The nanobody covers a mostly helical surface, and an adjoining stretch of loop, on a bacterial DNA-binding protein of the MmcQ/YjbR family. Every structure and outcome here is computed, and none has been tested by experiment.

Target sequence: MTLDGFRRMALGLPEVTEEAHMGHPDFRVRGKIFATLCAPSAEWGMVKLTPEQQDAFVDSAPAVFTPVKGGWGRGGATNVRLRAATARILRPALMTAWSNAAPRSLTAAAGPSTRRPSRSRNRQ

Starting nanobody: QVQLVESGGGSVQAGGSLRLSCAASGNVSSLLVMGWFRQGPGKEREGVASISLLISRAYYTDSVKGRFTISQDNAKNTIYLQMNSLKPEDTAMYFCAGIVGGNWKWSDVSSYDYWGRGTQVTVSS

Backbone model:
């Protein structure tokens, strides 16, 4: 998985925005960060999981997922080795992290596996 | 919205087996976790087994490990609970439940957004 591949996948989730500061992109839904890139280096991403979710992902793909060191990792923050990640492995992790950050009104309506439906209306 | 419908409950002698099913309908793509809770007479509702649907990771309470198996059939949007070596202590109303988001713990009732009506399991000695 490339940096751009990770980025596109994260931005493809409903209502995701990207903030960038000093080469460290972060991805947010309704203002809450659920994923980052380029920390500690360009070879890494990070997804914000719970400890229970982290255990599941690390067990499923230990070459891809490792806990962040220290208190952040004990809280569920999980490193993603981009060179080892495939879309098939990474997409569930990004969707899970997104669902942790998104408000329930959004997760119940859209779900992490689908794009949010258009809400365009004809009035101002 | 998600609807959950349980089936497969009934009466069985101790040492016997039953298989529960829970079919999900509605906005099933929003489900992250499905699982089983049970409530015995005069007891609080407790988690039995759950499965993380995206990665097929199963969780079990200690009293059922080695006896119960949770599984999923994604094509049918259905989970199963195979209950073997049943004991009278397993007698309870069994509820299917589902999670659509948030920071969840598999055994916490408050983590679950949708619930079935339940199916009775009775294990006689």
């Amino acid at each position: 998985m490339t940096l751009d591949g990770f980025r596109r996948m994260a931005l493809g989730l409903p209502e995701v925005t990207e903030e960038a500061h000093m080469g460290h992109p972060d991805f947010r839904v309704r203002g809450k960060i659920f994923a980052t890139l380029c920390a500690p280096s360009a070879e890494w991403g990070m997804v914000k999981l719970t400890p229970e979710q982290q255990d599941a992902f690390v067990d499923s793909a230990p070459a891809v997922f490792t806990p962040v060191k220290g208190g952040w990792g004990r809280g569920g923050a999980t490193n993603v080795r981009l060179r080892a990640a495939t879309a098939r492995i990474l997409r569930p992790a990004l969707m899970t992290a997104w669902s942790n950050a998104a408000p329930r009104s959004l997760t119940a309506a859209a779900g992490p596996s689908t794009r949010r439906p258009s809400r365009s209306r004809n009035r101002q | 919205q998600v609807q959950l419908v349980e089936s497969g409950g009934g009466s069985v002698q101790a040492g016997g087996s039953l298989r529960l099913s829970c079919a999900a309908s509605g906005n099933v793509s929003s489900l992250l976790v499905m699982g089983w809770f049970r409530q015995g007479p005069g007891k609080e509702r407790e988690g039995v087994a759950s499965i993380s649907l995206l990665i097929s990771r199963a969780y079990y309470t200690d009293s059922v490990k080695g006896r119960f198996t949770i599984s999923q059939d994604n094509a049918k949007n259905t989970i199963y609970l195979q209950m073997n070596s049943l004991k009278p202590e397993d007698t309870a109303m069994y509820f299917c439940a589902g999670i659509v988001g948030g920071n969840w713990k598999w055994s916490d009732v408050s983590s679950y957004d949708y619930w079935g009506r339940g199916t009775q399991v009775t294990v006689s000695s």

Numbering is sequential along each chain, with no antibody scheme. Mutations are always in the nanobody, and each mutant is compared with the baseline, the best design up to that point.

What does L32F/W106I, in CDR1 and CDR3, do to the starting design?

Result: The modelled interface improves, and both mutations enter the baseline. L32 touches target P112, whereas the larger F32 also reaches M95 and S99, plausibly filling more of this largely nonpolar patch. I106 keeps tryptophan's packing and backbone hydrogen bond with target E52. Neither mutation is tested alone, so the credit cannot be divided.

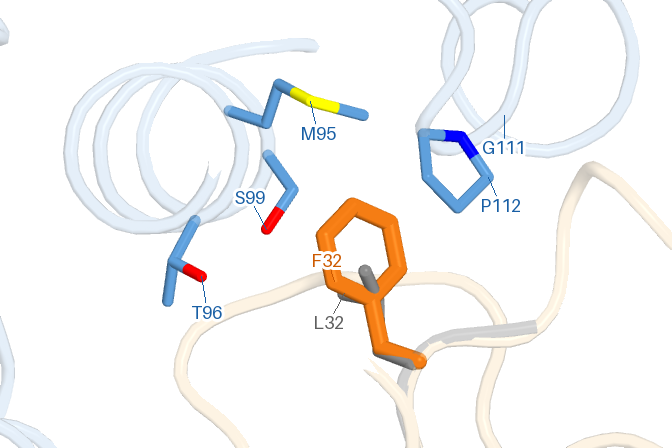
L32F beside target M95, T96, S99, G111 and P112, with the old side chain gray, the new one orange and the target blue, as in all the close-ups. The close-ups each come from a single predicted structure, whose polar contacts are dashed; the text counts only contacts that most of the models share.

How does I55N, in CDR2, fare?

Result: It ranks far lower. I55 rests against target A56 and F57, but with asparagine the nanobody cannot be placed reliably. A polar amide is probably a poor partner for these hydrophobic side chains.

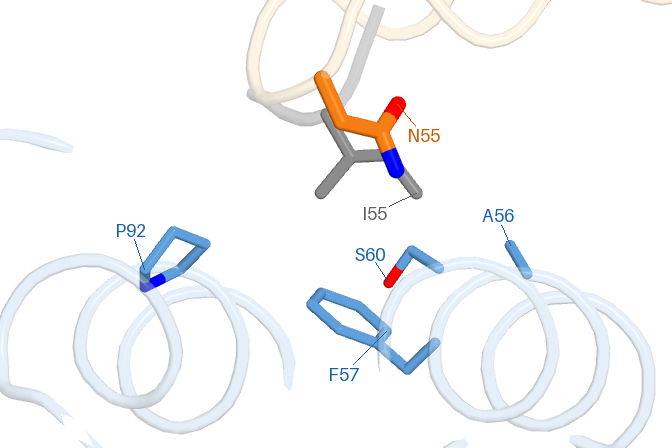
I55N laid onto the baseline pose, with target A56, F57, S60 and P92.

What follows from G101L in CDR3?

Result: The mutation is predicted to be very damaging. G101 hydrogen-bonds through its backbone to target R104, while the mutant has no dependable binding arrangement. Leucine may be too bulky here, or the loop may need glycine's flexibility.

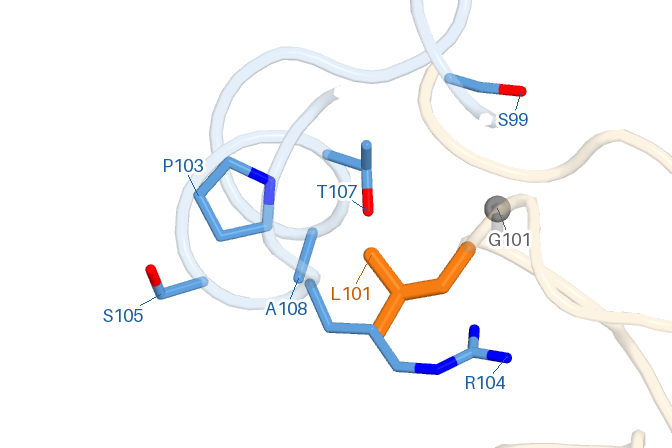
G101L laid onto the baseline pose, near target S99, R104, T107 and A108.

What is the effect of V109P, also in CDR3?

Result: Predicted affinity increases greatly, and P109 joins the baseline. Neither valine nor proline makes lasting contact with the target. Elsewhere, nanobody L54 gains contact with target M95 and W104 with target T96, while nanobody S30 leaves target A108. Proline restricts the backbone, so it may help indirectly by holding CDR3 in a suitable shape.

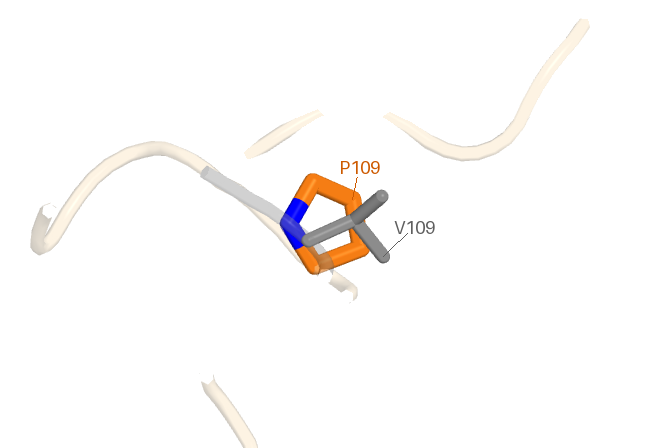
V109P, with no target residue close enough to draw.

How does S29P, in CDR1, compare?

Result: It scores far below the baseline. S29 grazes the target loop from A110 to S113, and proline has no persistent contact. Proline lacks a backbone NH and limits the chain's angles, either of which could spoil the fit to this loop.

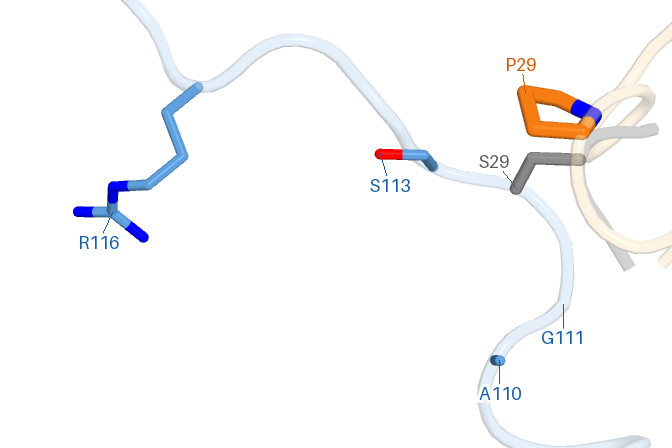
S29P near target A110, G111, S113 and R116.

What happens with V100S in CDR3?

Result: The modelled interface deteriorates sharply. Serine keeps the backbone hydrogen bond to target T107 but loses valine's packing against A108. Nanobody G101 also loses its bond to target R104, and D113 its packing there. Valine's nonpolar branch seems to help seat the surrounding loop.

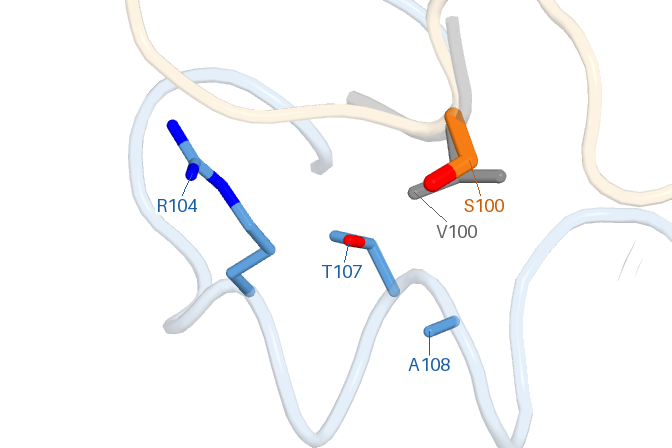
V100S with target R104, T107 and A108.

Where does Y59R/G102S, in CDR2 and CDR3, rank?

Result: Far lower, and no trustworthy pose emerges. In the baseline, Y59 only brushes target E52, while G102 forms a backbone-to-backbone hydrogen bond with target S99. A side chain at 102 might crowd that close approach, but either mutation could be responsible.

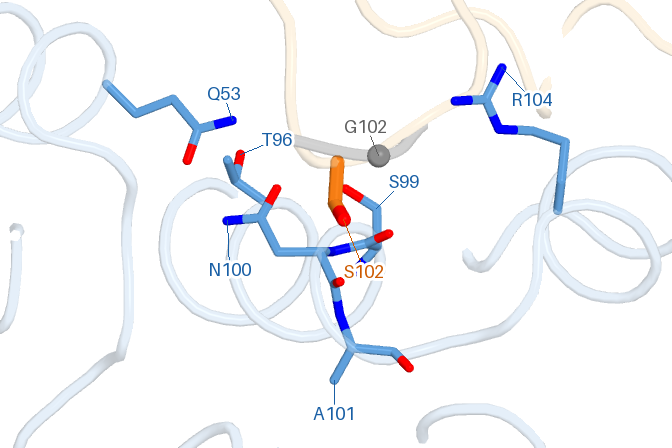
G102S laid onto the baseline pose, near target T96, S99, N100 and R104.

What does L54Q do in CDR2?

Result: Predicted affinity decreases steeply. L54 lies against target P92 and M95, whereas Q54 meets R8 and M9 in a different pose. This suggests that leucine's hydrophobic contact helps hold the original pose.

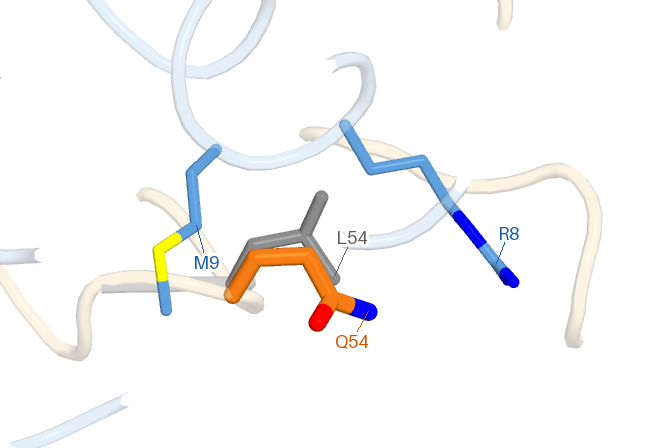
L54Q with target R8 and M9, the baseline nanobody laid onto the new pose.

And L54D, at the same position?

Result: This mutant ranks lower, though the drop is smaller. The pose again changes, with D54 touching target R8 and M9, forming a salt bridge with R8 and making a backbone hydrogen bond to R91. These bonds may partly compensate, but neither polar residue matches leucine.

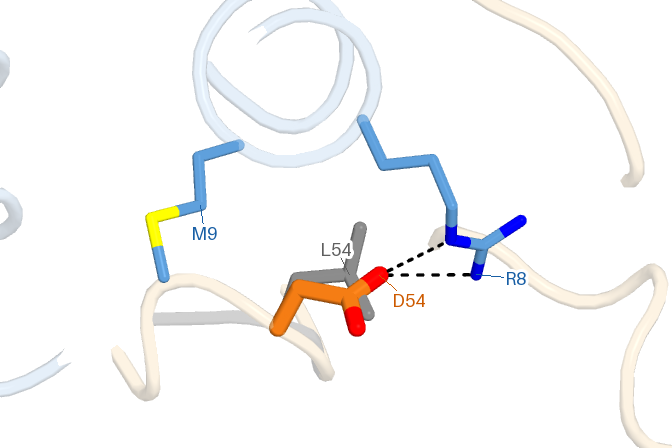
L54D with target R8 and M9, the baseline nanobody laid onto the new pose.

What comes of Y59L in CDR2?

Result: It is predicted to be damaging. Tyrosine's glancing contact with target E52 disappears, and nanobody D113 loses its packing against target R104. These small changes do not clearly explain the decline.

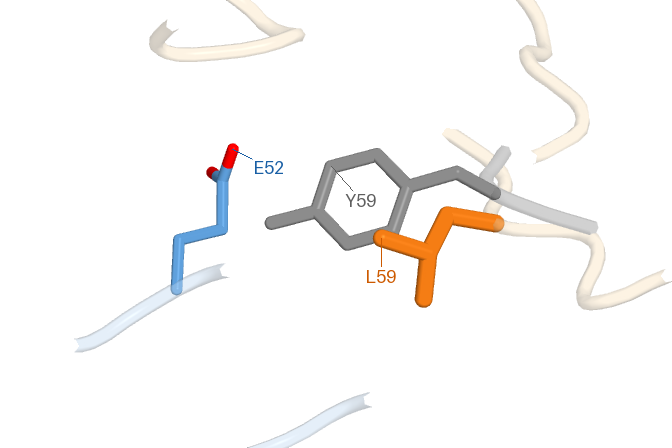
Y59L near target E52.

How does the design respond to R57H in CDR2?

Result: The mutant scores above the baseline and replaces it. Histidine keeps the contact with target A56 and trades arginine's salt bridge with D59 for a hydrogen bond. Nanobody S30, I55 and N103 gain interactions with target A108, P92 and N100 respectively, although a few others go, including the bond from nanobody G101 to target R104. The compact ring may let neighbouring residues settle better.

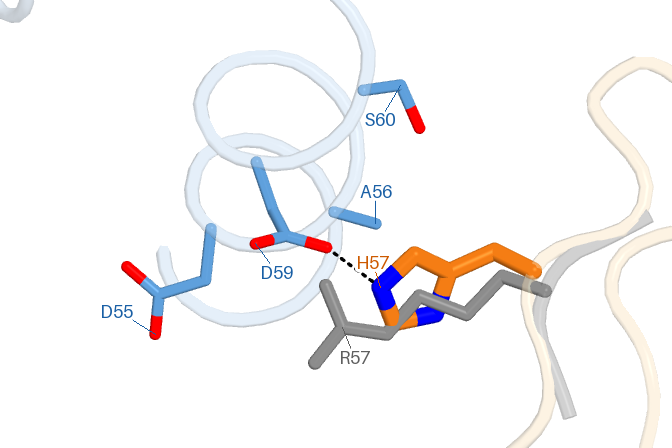
R57H with target D55, A56, D59 and S60.

What about S30G in CDR1?

Result: Predicted affinity decreases markedly. S30 sits against target A108, while glycine only skims T107, G111 and P112. Nanobody N103 also loses its backbone bond to target N100. Removing the side chain probably costs a snug contact and loosens CDR1.

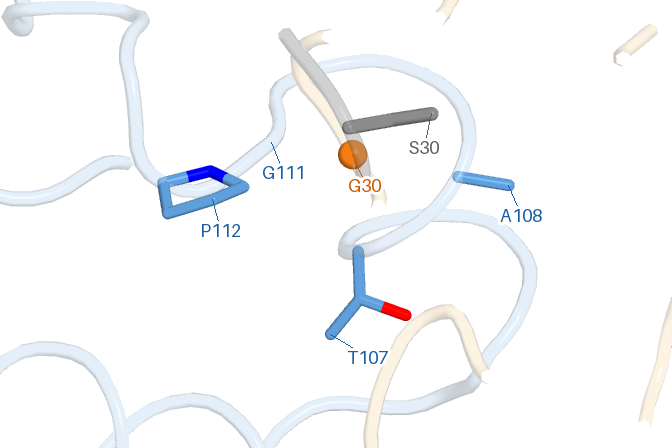
S30G with target T107, A108, G111 and P112.

How does Y59R/V100F, in CDR2 and CDR3, perform?

Result: It ranks much lower. R59, like tyrosine, stays at the fringe near target E52. F100 spreads across target R104, T107 and A108 but loses valine's backbone bond to T107, and nanobody S30 parts from target A108. The ring may be too large, although Y59R, never tested alone, could also be to blame.

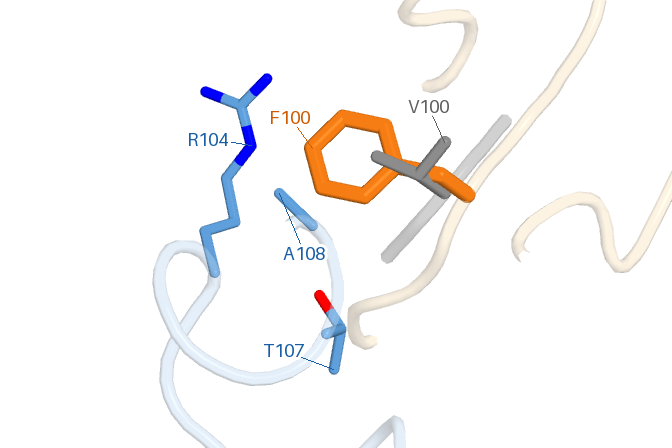
V100F with target R104, T107 and A108.

What difference does I106L make in CDR3?

Result: The modelled interface deteriorates substantially. Leucine keeps both the packing and the backbone hydrogen bond with target E52, so the contacts offer no explanation. Isoleucine branches closer to the backbone, which might better support the loop's shape.

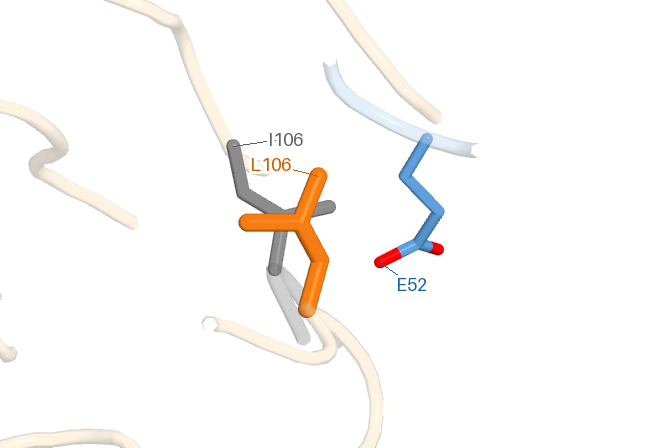
I106L beside target E52.

What is the outcome of I99Y in CDR3?

Result: It is predicted to be highly damaging. I99 has only marginal contact with target R104, yet tyrosine leaves the nanobody's placement uncertain. The larger ring may disturb how CDR3 folds.

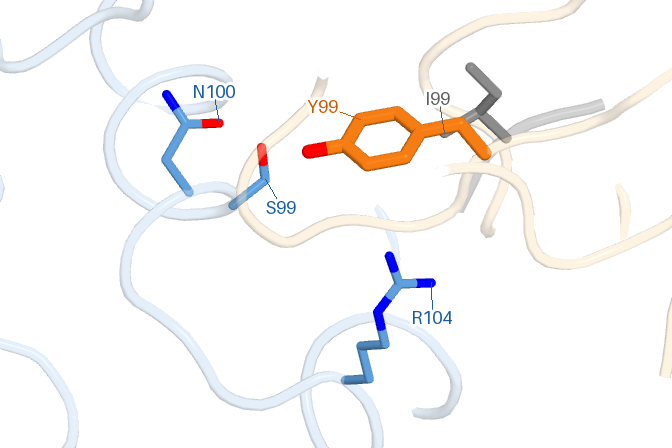
I99Y with target S99, N100 and R104.

How does H57W, in CDR2, turn out?

Result: It scores far below the baseline. Tryptophan still touches target A56 and hydrogen-bonds to D59, but the pose shifts. Nanobody N103 loses its hydrogen bonds with target N100, and W104 its contact with target T96. The extra bulk probably nudges CDR3 out of place.

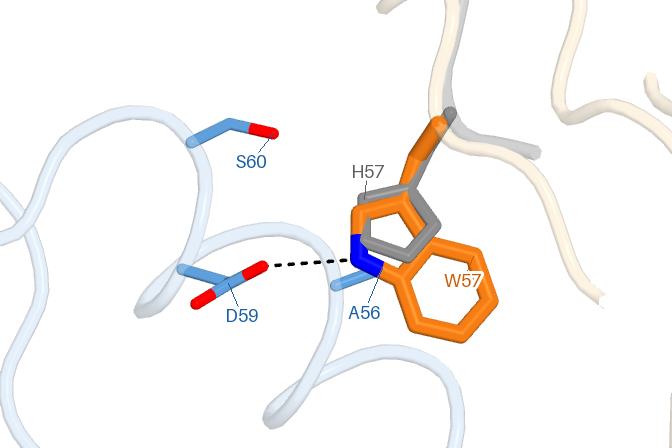
H57W with target A56, D59 and S60.

What does S30N/D113Y, in CDR1 and CDR3, bring?

Result: A large decrease in predicted affinity. N30 replaces serine's packing against target A108 with a hydrogen bond to its backbone, while nanobody N27 loses its own bond there. Y113 touches target R104 and A108 but cannot form aspartate's salt bridge with R104. Losing that charge pair is a plausible cause, though the mutations are not separated.

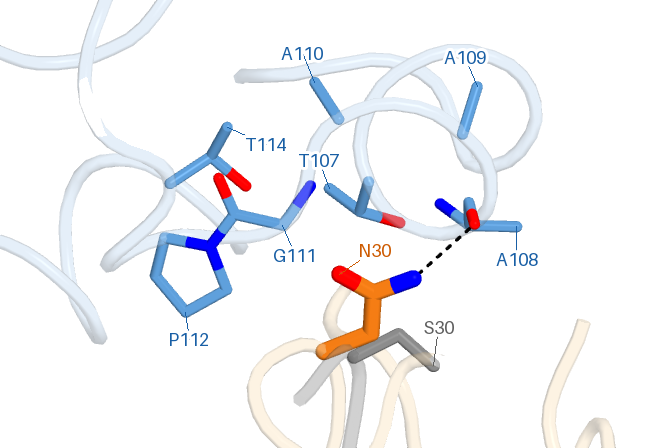
S30N beside target T107 to P112 and T114.

What happens with K105R in CDR3?

Result: The mutant ranks far lower. Both side chains are positive, and both only graze target E52. Nanobody N103 gains contact with target T50 but loses its backbone bond to N100, which hints at a loop rearrangement without fully explaining the drop.

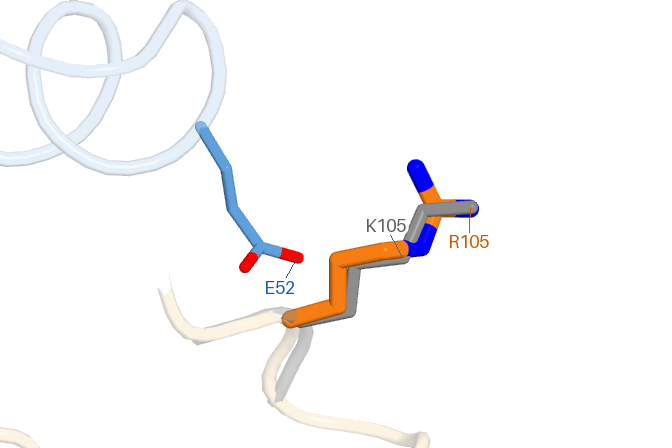
K105R near target E52.

The best design overall is L32F/R57H/W106I/V109P, which ranks far above the start and has a confidently predicted interface.

Final nanobody: QVQLVESGGGSVQAGGSLRLSCAASGNVSSLFVMGWFRQGPGKEREGVASISLLISHAYYTDSVKGRFTISQDNAKNTIYLQMNSLKPEDTAMYFCAGIVGGNWKISDPSSYDYWGRGTQVTVSS

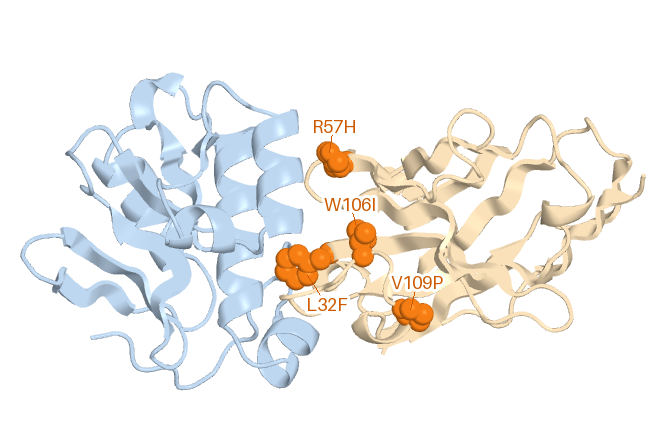
The final complex, with the target pale blue, the nanobody pale orange and the side chains that differ from the start as orange spheres.

For this target, the predictions favor hydrophobic side chains over the nonpolar patches: nanobody L54 against target P92 and M95, I55 against target A56, F57 and P92, and F32, introduced together with I106, against target M95 and P112. Target A108 suits the compact nanobody residues V100 and S30. Among the polar contacts, they favor a modestly sized hydrogen-bonding residue, H57, facing target D59, and keeping acidic D113 opposite target R104.

CDR3 supplies backbone hydrogen bonds to target E52, S99, N100 and T107, so its shape appears to matter as much as its side chains. The predictions favor glycine at 101 and 102, isoleucine at 99 and 106, lysine at 105 and proline at 109. They argue against polar residues at nanobody positions 54, 55 and 100, proline at 29, glycine at 30, replacing Y59, and added bulk at 57, 99 or 101.